# Shaping a minibinder for a cyanobacterial DUF1822 protein

The target is a DUF1822 family protein from Cyanophyceae, the cyanobacteria.

Target sequence: MRSREIKDDIIERAKKITLGLSADSQQVDLVVSQWLAENQEVGFLFQVHPTKDNEFLPLGLKLKVMLESDSEEVEAQEADSWIQIALTELPGKLVTVKISLYDESVTEGFVA

The site spans several β-strands and their neighbouring loops, mixing hydrophobic side chains with charged ones and exposed backbone. An 86-residue minibinder meets it mainly through its second and third helices and its C-terminal loop.

Starting binder: VRPKLSAAQLLRLIEEYGRRVRRAVEAGDRDEAVRLYGEFFREVIVSIMDDKRLRRELARPLKRFMDENFGVILEYIYENVDWYNQ

Predicted starting complex, target first:
């Protein structure tokens, strides 16, 4: 058996999220980090930040993470440049992420 | 597996990395600033996020770090993170 001495198994992915109609659309970046947590669970960090053209998130932008029977939600306040939710989940379980602004939303699914 | 660090130790690391990133930016060394943020993520952020108490206790110092280094963090993401699409 060979150990991995110098590299962490952290997966980092990002996606540009567009909310709303094209003329008035808002864009943010969703960054998803995933690692092996303690107790053989999978760790997640979901972060939302403005695109490089903006200093702050749109006021009222929500990040919601939904598990089988639980959820957590955070809302951007005035002058927020970053919102995030961290959690762990059992391998094979579905983690659903929803980003919304007013009545517009985008949903992404991840398997632990 | 890393040894667990205390909230006080992690706070010191947040502050130390903040100074190191700021110095790199002031010296015009954006590549070093980006490298330092990547190291900070692996060594500090993941450790904080693995523990609910640490997340809560260190939320404000971490948010301040992220807000103050927004440009470097965006550069890190655009250069080093796997962008997935549709």
């Amino acid at each position: 058996m060979r150990s991995r001495e110098i590299k962490d198994d952290i997966i980092e992915r990002a996606k540009k999220i567009t909310l709303g109609l094209s003329a008035d659309s808002q864009q943010v970046d969703l960054v998803v980090s995933q690692w092996l947590a303690e107790n053989q669970e999978v760790g997640f960090l979901f972060q939302v930040h403005p695109t490089k053209d903006n200093e702050f998130l749109p006021l009222g932008l929500k990040l919601k993470v939904m598990l089988e029977s639980d959820s957590e939600e955070v809302e951007a306040q005035e002058a927020d440049s970053w919102i995030q939710i961290a959690l762990t989940e059992l391998p094979g379980k579905l983690v659903t992420v929803k980003i919304s602004l007013y009545d517009e939303s985008v949903t992404e699914g991840f398997v632990a | 597996v890393r040894p667990k660090l205390s909230a006080a130790q992690l706070l010191r690391l947040i502050e130390e990395y903040g100074r190191r990133v700021r110095r790199a930016v002031e010296a015009g060394d954006r590549d070093e600033a980006v490298r330092l943020y990547g190291e900070f993520f692996r060594e500090v952020i993941v450790s904080i996020m693995d523990d609910k108490r640490l997340r809560r206790e260190l939320a404000r110092p971490l948010k301040r770090f992220m807000d103050e280094n927004f440009g470097v963090i965006l550069e890190y993401i655009y250069e080093n993170v796997d962008w997935y699409n549709q």

All structures here are computed, and changes in binding are judged from a model's assessment of the interface, not by experiment. Each variant makes one substitution in the template, meaning the best design so far.

## 1. What does L62W do to the interface?

The modelled interface deteriorates. In binder helix 3, L62 only grazes target Q84, whereas tryptophan rests against both Q84 and L45. The added contact does not explain the setback, though the large ring may be awkward to accommodate. The starting design remains the template.

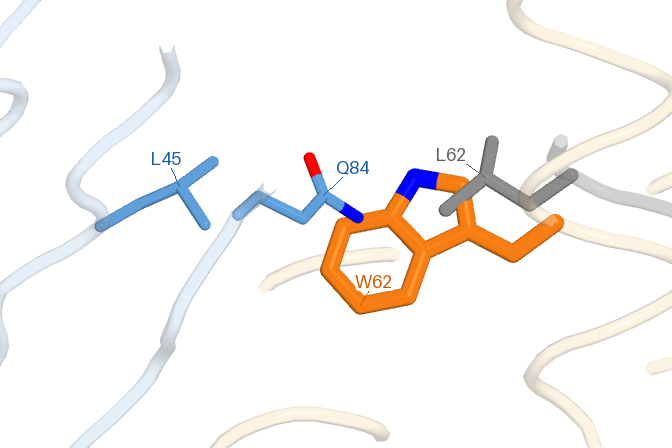
Binder substitution L62W, with the old side chain in gray, the new one in orange and target residues L45 and Q84 in blue. The close-ups each come from a single predicted structure, whose polar contacts are dashed; the description keeps to bonds found in a majority of the models.

## 2. How does K63R affect predicted binding?

Predicted binding is stronger. The helix 3 lysine forms a salt bridge with target D80, and arginine keeps that bridge while also lying against target W82. Its flat, charged guanidinium group plausibly suits a spot with both a carboxylate and an aromatic ring. Nearby, binder D67 gains a hydrogen bond to W82, while binder I73 loses touch with it. K63R enters the template.

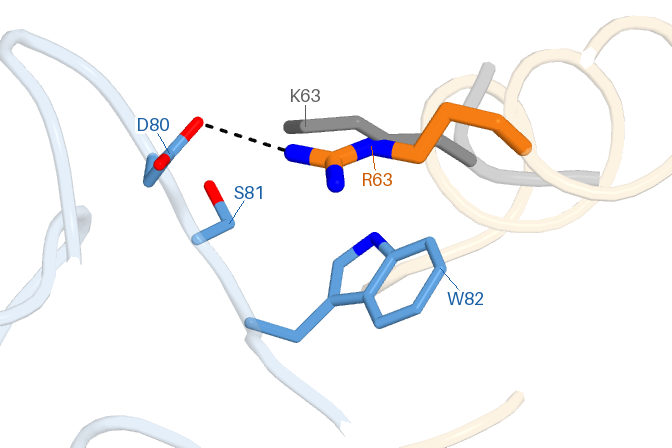
Binder substitution K63R beside target D80, S81 and W82.

## 3. What follows from R42W?

The variant is far less likely to bind, by the model. R42 in helix 2 touches target I10, and tryptophan touches both I10 and K7. Elsewhere, however, binder D50 loses its packing against target W35 and A37, and binder V81 leaves target A14. The rigid ring may shift the binder at the expense of other contacts. The template keeps R42.

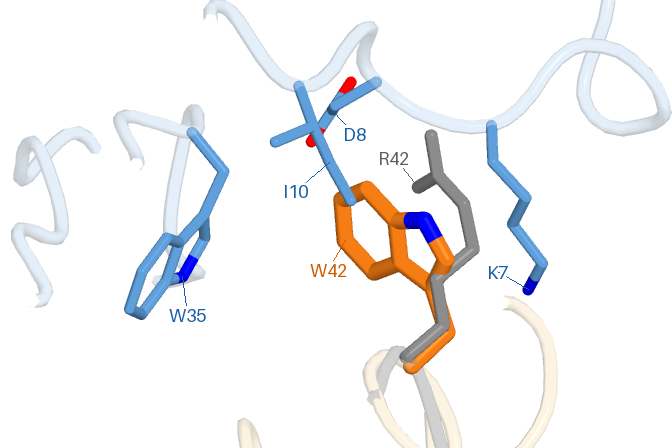
R42W with target K7, D8, I10 and W35, the old binder laid onto the new pose.

## 4. How does the binder fare with I77S?

The modelled interface deteriorates sharply. In the template, I77 of helix 3 nestles against target V31 and H49. The model cannot place the serine variant reliably, so its contacts cannot be interpreted. A small polar side chain probably removes hydrophobic packing that helps seat the helix. Isoleucine stays.

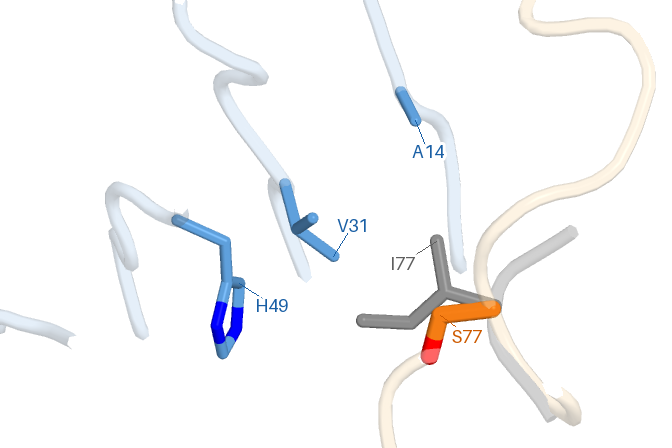
The I77S variant laid onto the earlier design's pose, near target A14, V31 and H49.

## 5. What is the effect of Y84K?

It is predicted to be strongly deleterious. Y84, in the binder's C-terminal loop, lies along target R13, A14 and K15, and its backbone hydrogen-bonds to that of A14. Lysine preserves the backbone bond but packs only against R13, and binder F70 also loses contact with target W82. A flexible cation may cover this strand poorly, especially beside the target's own positive charges. The template is unchanged.

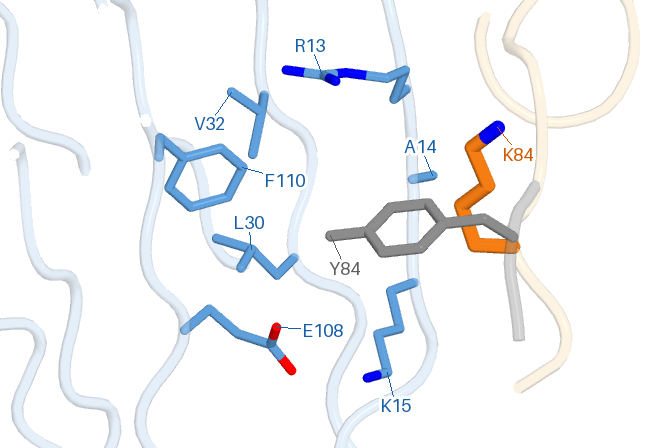
Y84K among target residues including R13, A14, K15 and F110.

## 6. What happens with Y76F?

Predicted binding is much weaker. Y76 in helix 3 both touches target E12 and hydrogen-bonds to it. Phenylalanine maintains the contact but lacks the hydroxyl for the bond, and binder F70 loses its contact with target H49. The hydroxyl therefore appears to matter a good deal, and Y76 is retained.

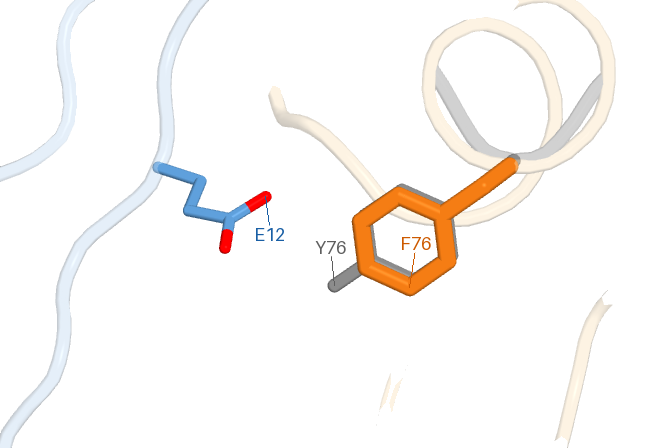
Binder substitution Y76F next to target E12.

## 7. How does the model respond to Y84F?

The variant is less likely to bind, by the model. Like tyrosine, phenylalanine in this loop covers target R13, A14 and K15 and makes the backbone bond to A14. These unchanged contacts leave the loss unexplained. It is milder than with lysine, which suggests that the ring supplies part of tyrosine's value. Y84 stays.

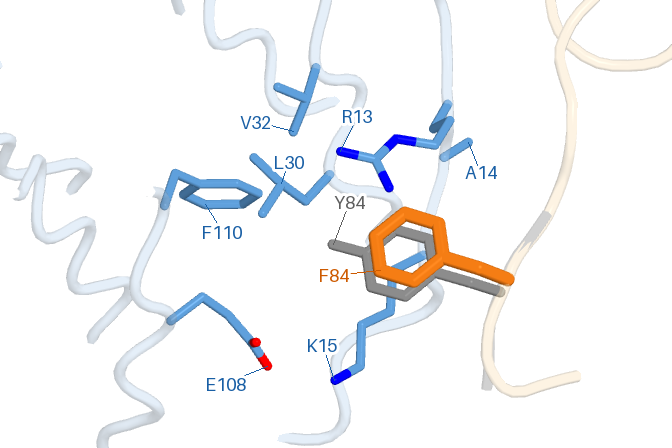
Y84F with target R13, A14, K15 and neighbours including E108 and F110.

## 8. What does L74S change?

The substitution is predicted to be roughly neutral. L74 in helix 3 leans on target H49, while serine has no consistent partner on the target. Since that contact disappears at little cost, leucine seems to contribute little here. With no clear gain, the template stays as it is.

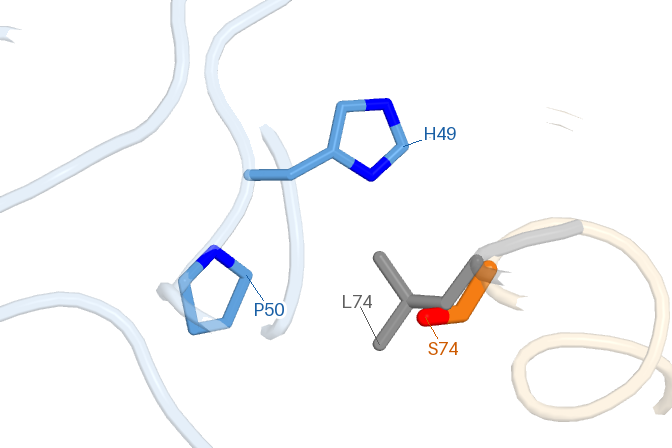
Binder substitution L74S near target H49 and P50.

## 9. How does W83Y compare with the template?

Predicted binding is about the same. Either aromatic residue in this loop position contacts target A14, K15 and D29, and tyrosine adds a hydrogen bond to D29. Binder I73 regains contact with target W82, but binder D67 loses its hydrogen bond to W82, and binder D82 loses its backbone bond to target E12. The gains and losses may cancel. The template keeps W83.

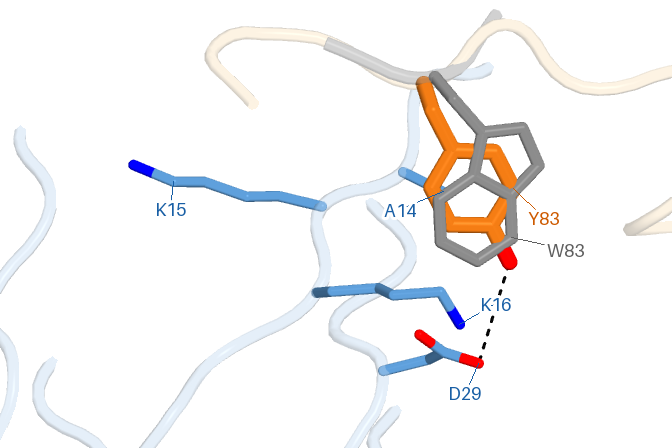
W83Y alongside target A14, K15, K16 and D29.

## 10. What comes of L74R?

The modelled interface improves. Where leucine touches target H49, arginine extends from helix 3 to the adjoining target loop, hydrogen-bonding to the backbone of T51, K52 and N54 and resting against K52. Binder I77 loses its contact with H49.

Backbone carbonyls are good partners for a guanidinium group, and arginine probably succeeds by combining reach with hydrogen-bond donors, as neither leucine nor serine does. L74R joins K63R in the template.

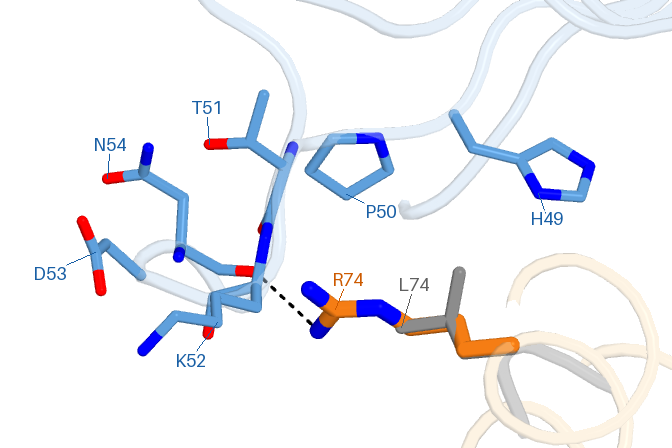
L74R beside the target stretch from H49 to N54.

## 11. What does Y84F do in the template carrying R74?

Predicted binding is weaker, as it is on the earlier template. Phenylalanine retains tyrosine's contacts with target R13, A14 and K15, including the backbone bond, and adds one with target F110. Again the contacts do not account for the result, but the repetition suggests that the hydroxyl is useful. Tyrosine remains.

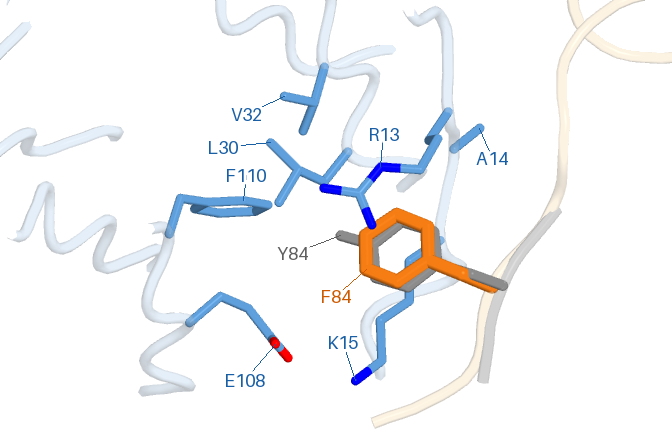
Y84F in the R74 template, with target residues including R13, A14, K15 and F110.

## 12. Where does R74G lead?

It leads to much weaker predicted binding. Glycine gives up arginine's bonds to the backbone of target T51, K52 and N54 and makes no lasting contact of its own. Target H49 regains binder I77 but loses binder F70. The missing loop bonds are a likely cause, and glycine's flexibility may also destabilize helix 3. The template keeps R74.

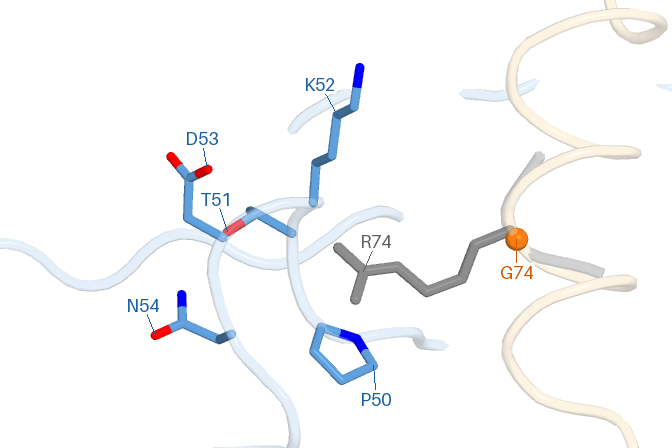
R74G facing target loop residues P50 to N54.

## 13. How does R55W affect the interface?

The modelled interface deteriorates greatly. R55 in helix 3 sits against target A86, and tryptophan touches both A86 and L87. Binder R42 gains a salt bridge with target E12, but binder M49 loses contact with target L45. The bulky ring may disturb the neighbouring hydrophobic fit, although the lost charge could also matter. R55 is retained.

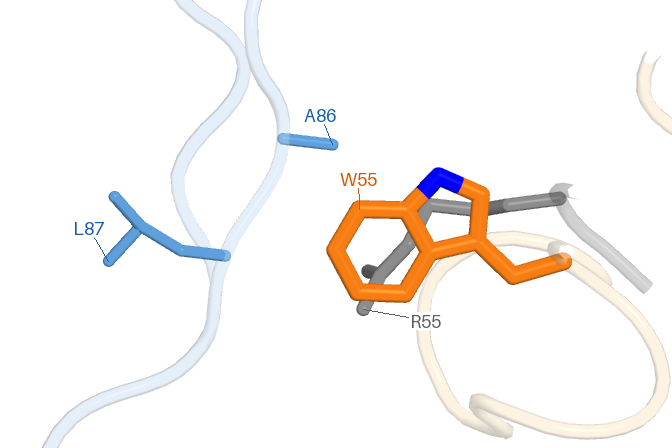
Binder substitution R55W with target A86 and L87.

## 14. What is the result of Y76W?

By the model, this variant is far less likely to bind. Tryptophan on helix 3 still touches target E12 but does not reproduce tyrosine's hydrogen bond. Its ring NH can donate such a bond, yet presumably sits in an unsuitable position. Together with Y76F, this points to a need for a precisely placed donor. Y76 stays.

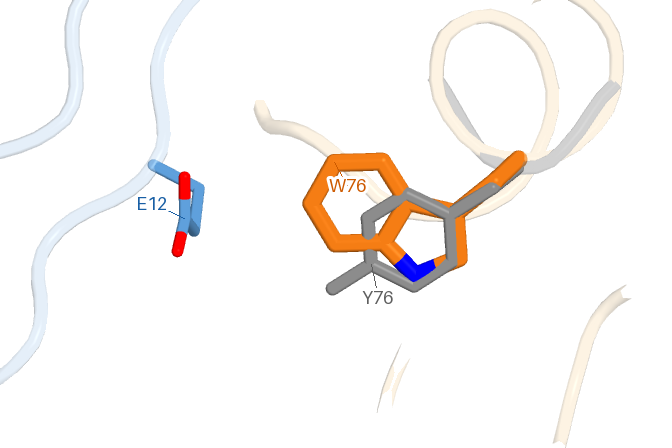
Binder substitution Y76W opposite target E12.

## 15. What does F70H do to predicted binding?

The substitution is predicted to be beneficial. F70 in helix 3 contacts target H49, P50, S81 and W82. Histidine stays against S81 and W82, gives up P50 and forms a hydrogen bond with H49. Binder R74 also gains a bond to the backbone of target P50, and binder I77 recovers its contact with H49.

A smaller ring bearing nitrogens seems to suit this partly polar patch, and may let its neighbours settle closer. F70H is carried forward with K63R and L74R.

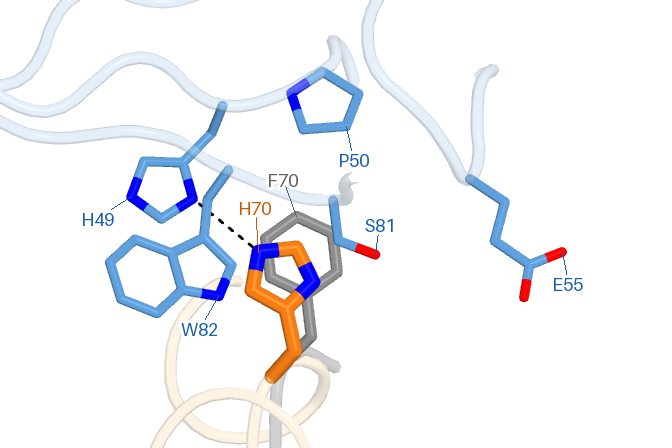
F70H amid target H49, P50, E55, S81 and W82.

## 16. How does D50L turn out?

It is predicted to be highly deleterious. D50 in helix 2 hydrogen-bonds to target W35 and touches target A37. Leucine contacts both but cannot make the bond, and binder R55 loses contact with target A86. Although tryptophan is largely hydrophobic, its ring NH probably calls for an acceptor here. The template keeps aspartate.

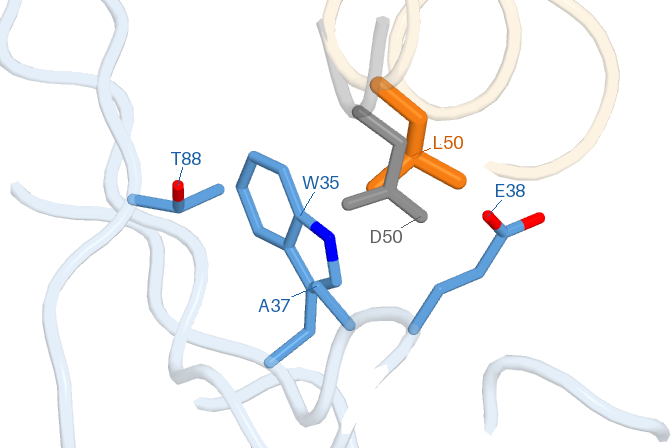
D50L near target W35, A37, E38 and T88.

## 17. What happens to the interface with I77W?

The modelled interface deteriorates severely. Tryptophan on helix 3 meets the same target residues as isoleucine, V31 and H49. Binder V81 gains contact with target A14, but binder F41 leaves target E12 and binder Y78 loses a hydrogen bond to the backbone of target K52. The large ring may push the surfaces apart. Taken with I77S, this suggests a space suited to a medium-sized hydrophobic side chain, and I77 remains.

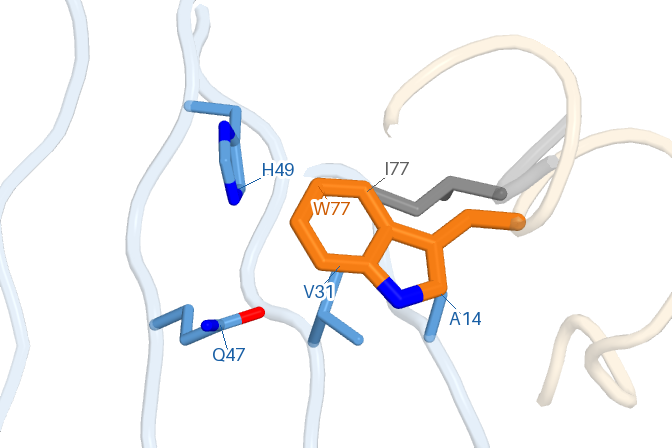
I77W with target A14, V31, Q47 and H49.

## What does this target want from a binder?

The best design overall carries K63R, L74R and F70H. Its interface is modelled with confidence, and its predicted binding is much stronger than that of the starting design.

Final binder: VRPKLSAAQLLRLIEEYGRRVRRAVEAGDRDEAVRLYGEFFREVIVSIMDDKRLRRELARPLRRFMDENHGVIREYIYENVDWYNQ

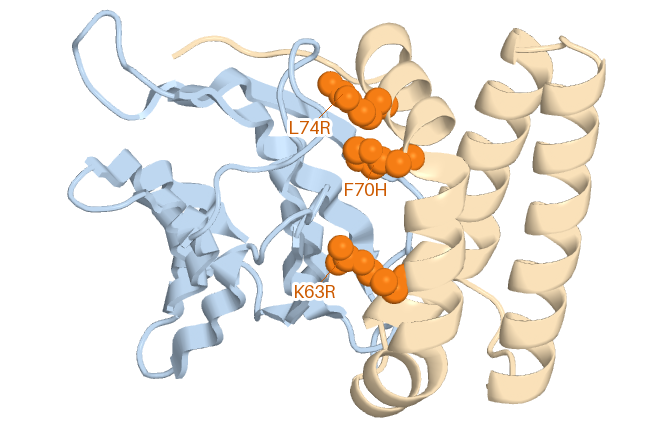
The whole final complex, with the target in pale blue, the binder in pale orange and side chains that differ from the start as orange spheres.

The predictions favor polar side chains along binder helix 3 that both pack and form bonds: arginine at 63 for target D80 and W82, histidine at 70 for target H49, and arginine at 74 for the backbone of the target loop from P50 to N54.

They also favor keeping several original binder residues. D50 supplies a hydrogen-bond acceptor for target W35, Y76 a donor for target E12, and I77 a compact hydrophobic contact with target V31 and H49. In the binder's C-terminal loop, D82 and Y84 pair through their backbones with the target strand around A14. Tyrosine is the preferred residue of those tried at 84, while 83 accepts tryptophan or tyrosine. Binder F41, V46, M49 and M66 provide further hydrophobic contacts, though no variant tests them.

The model disfavors removing the hydrogen-bonding groups at binder positions 50 and 76, putting glycine at 74 or serine at 77, and replacing Y84 with lysine or phenylalanine. It also argues against tryptophan at 42, 55, 62, 76 and 77, even where the larger ring touches more of the target.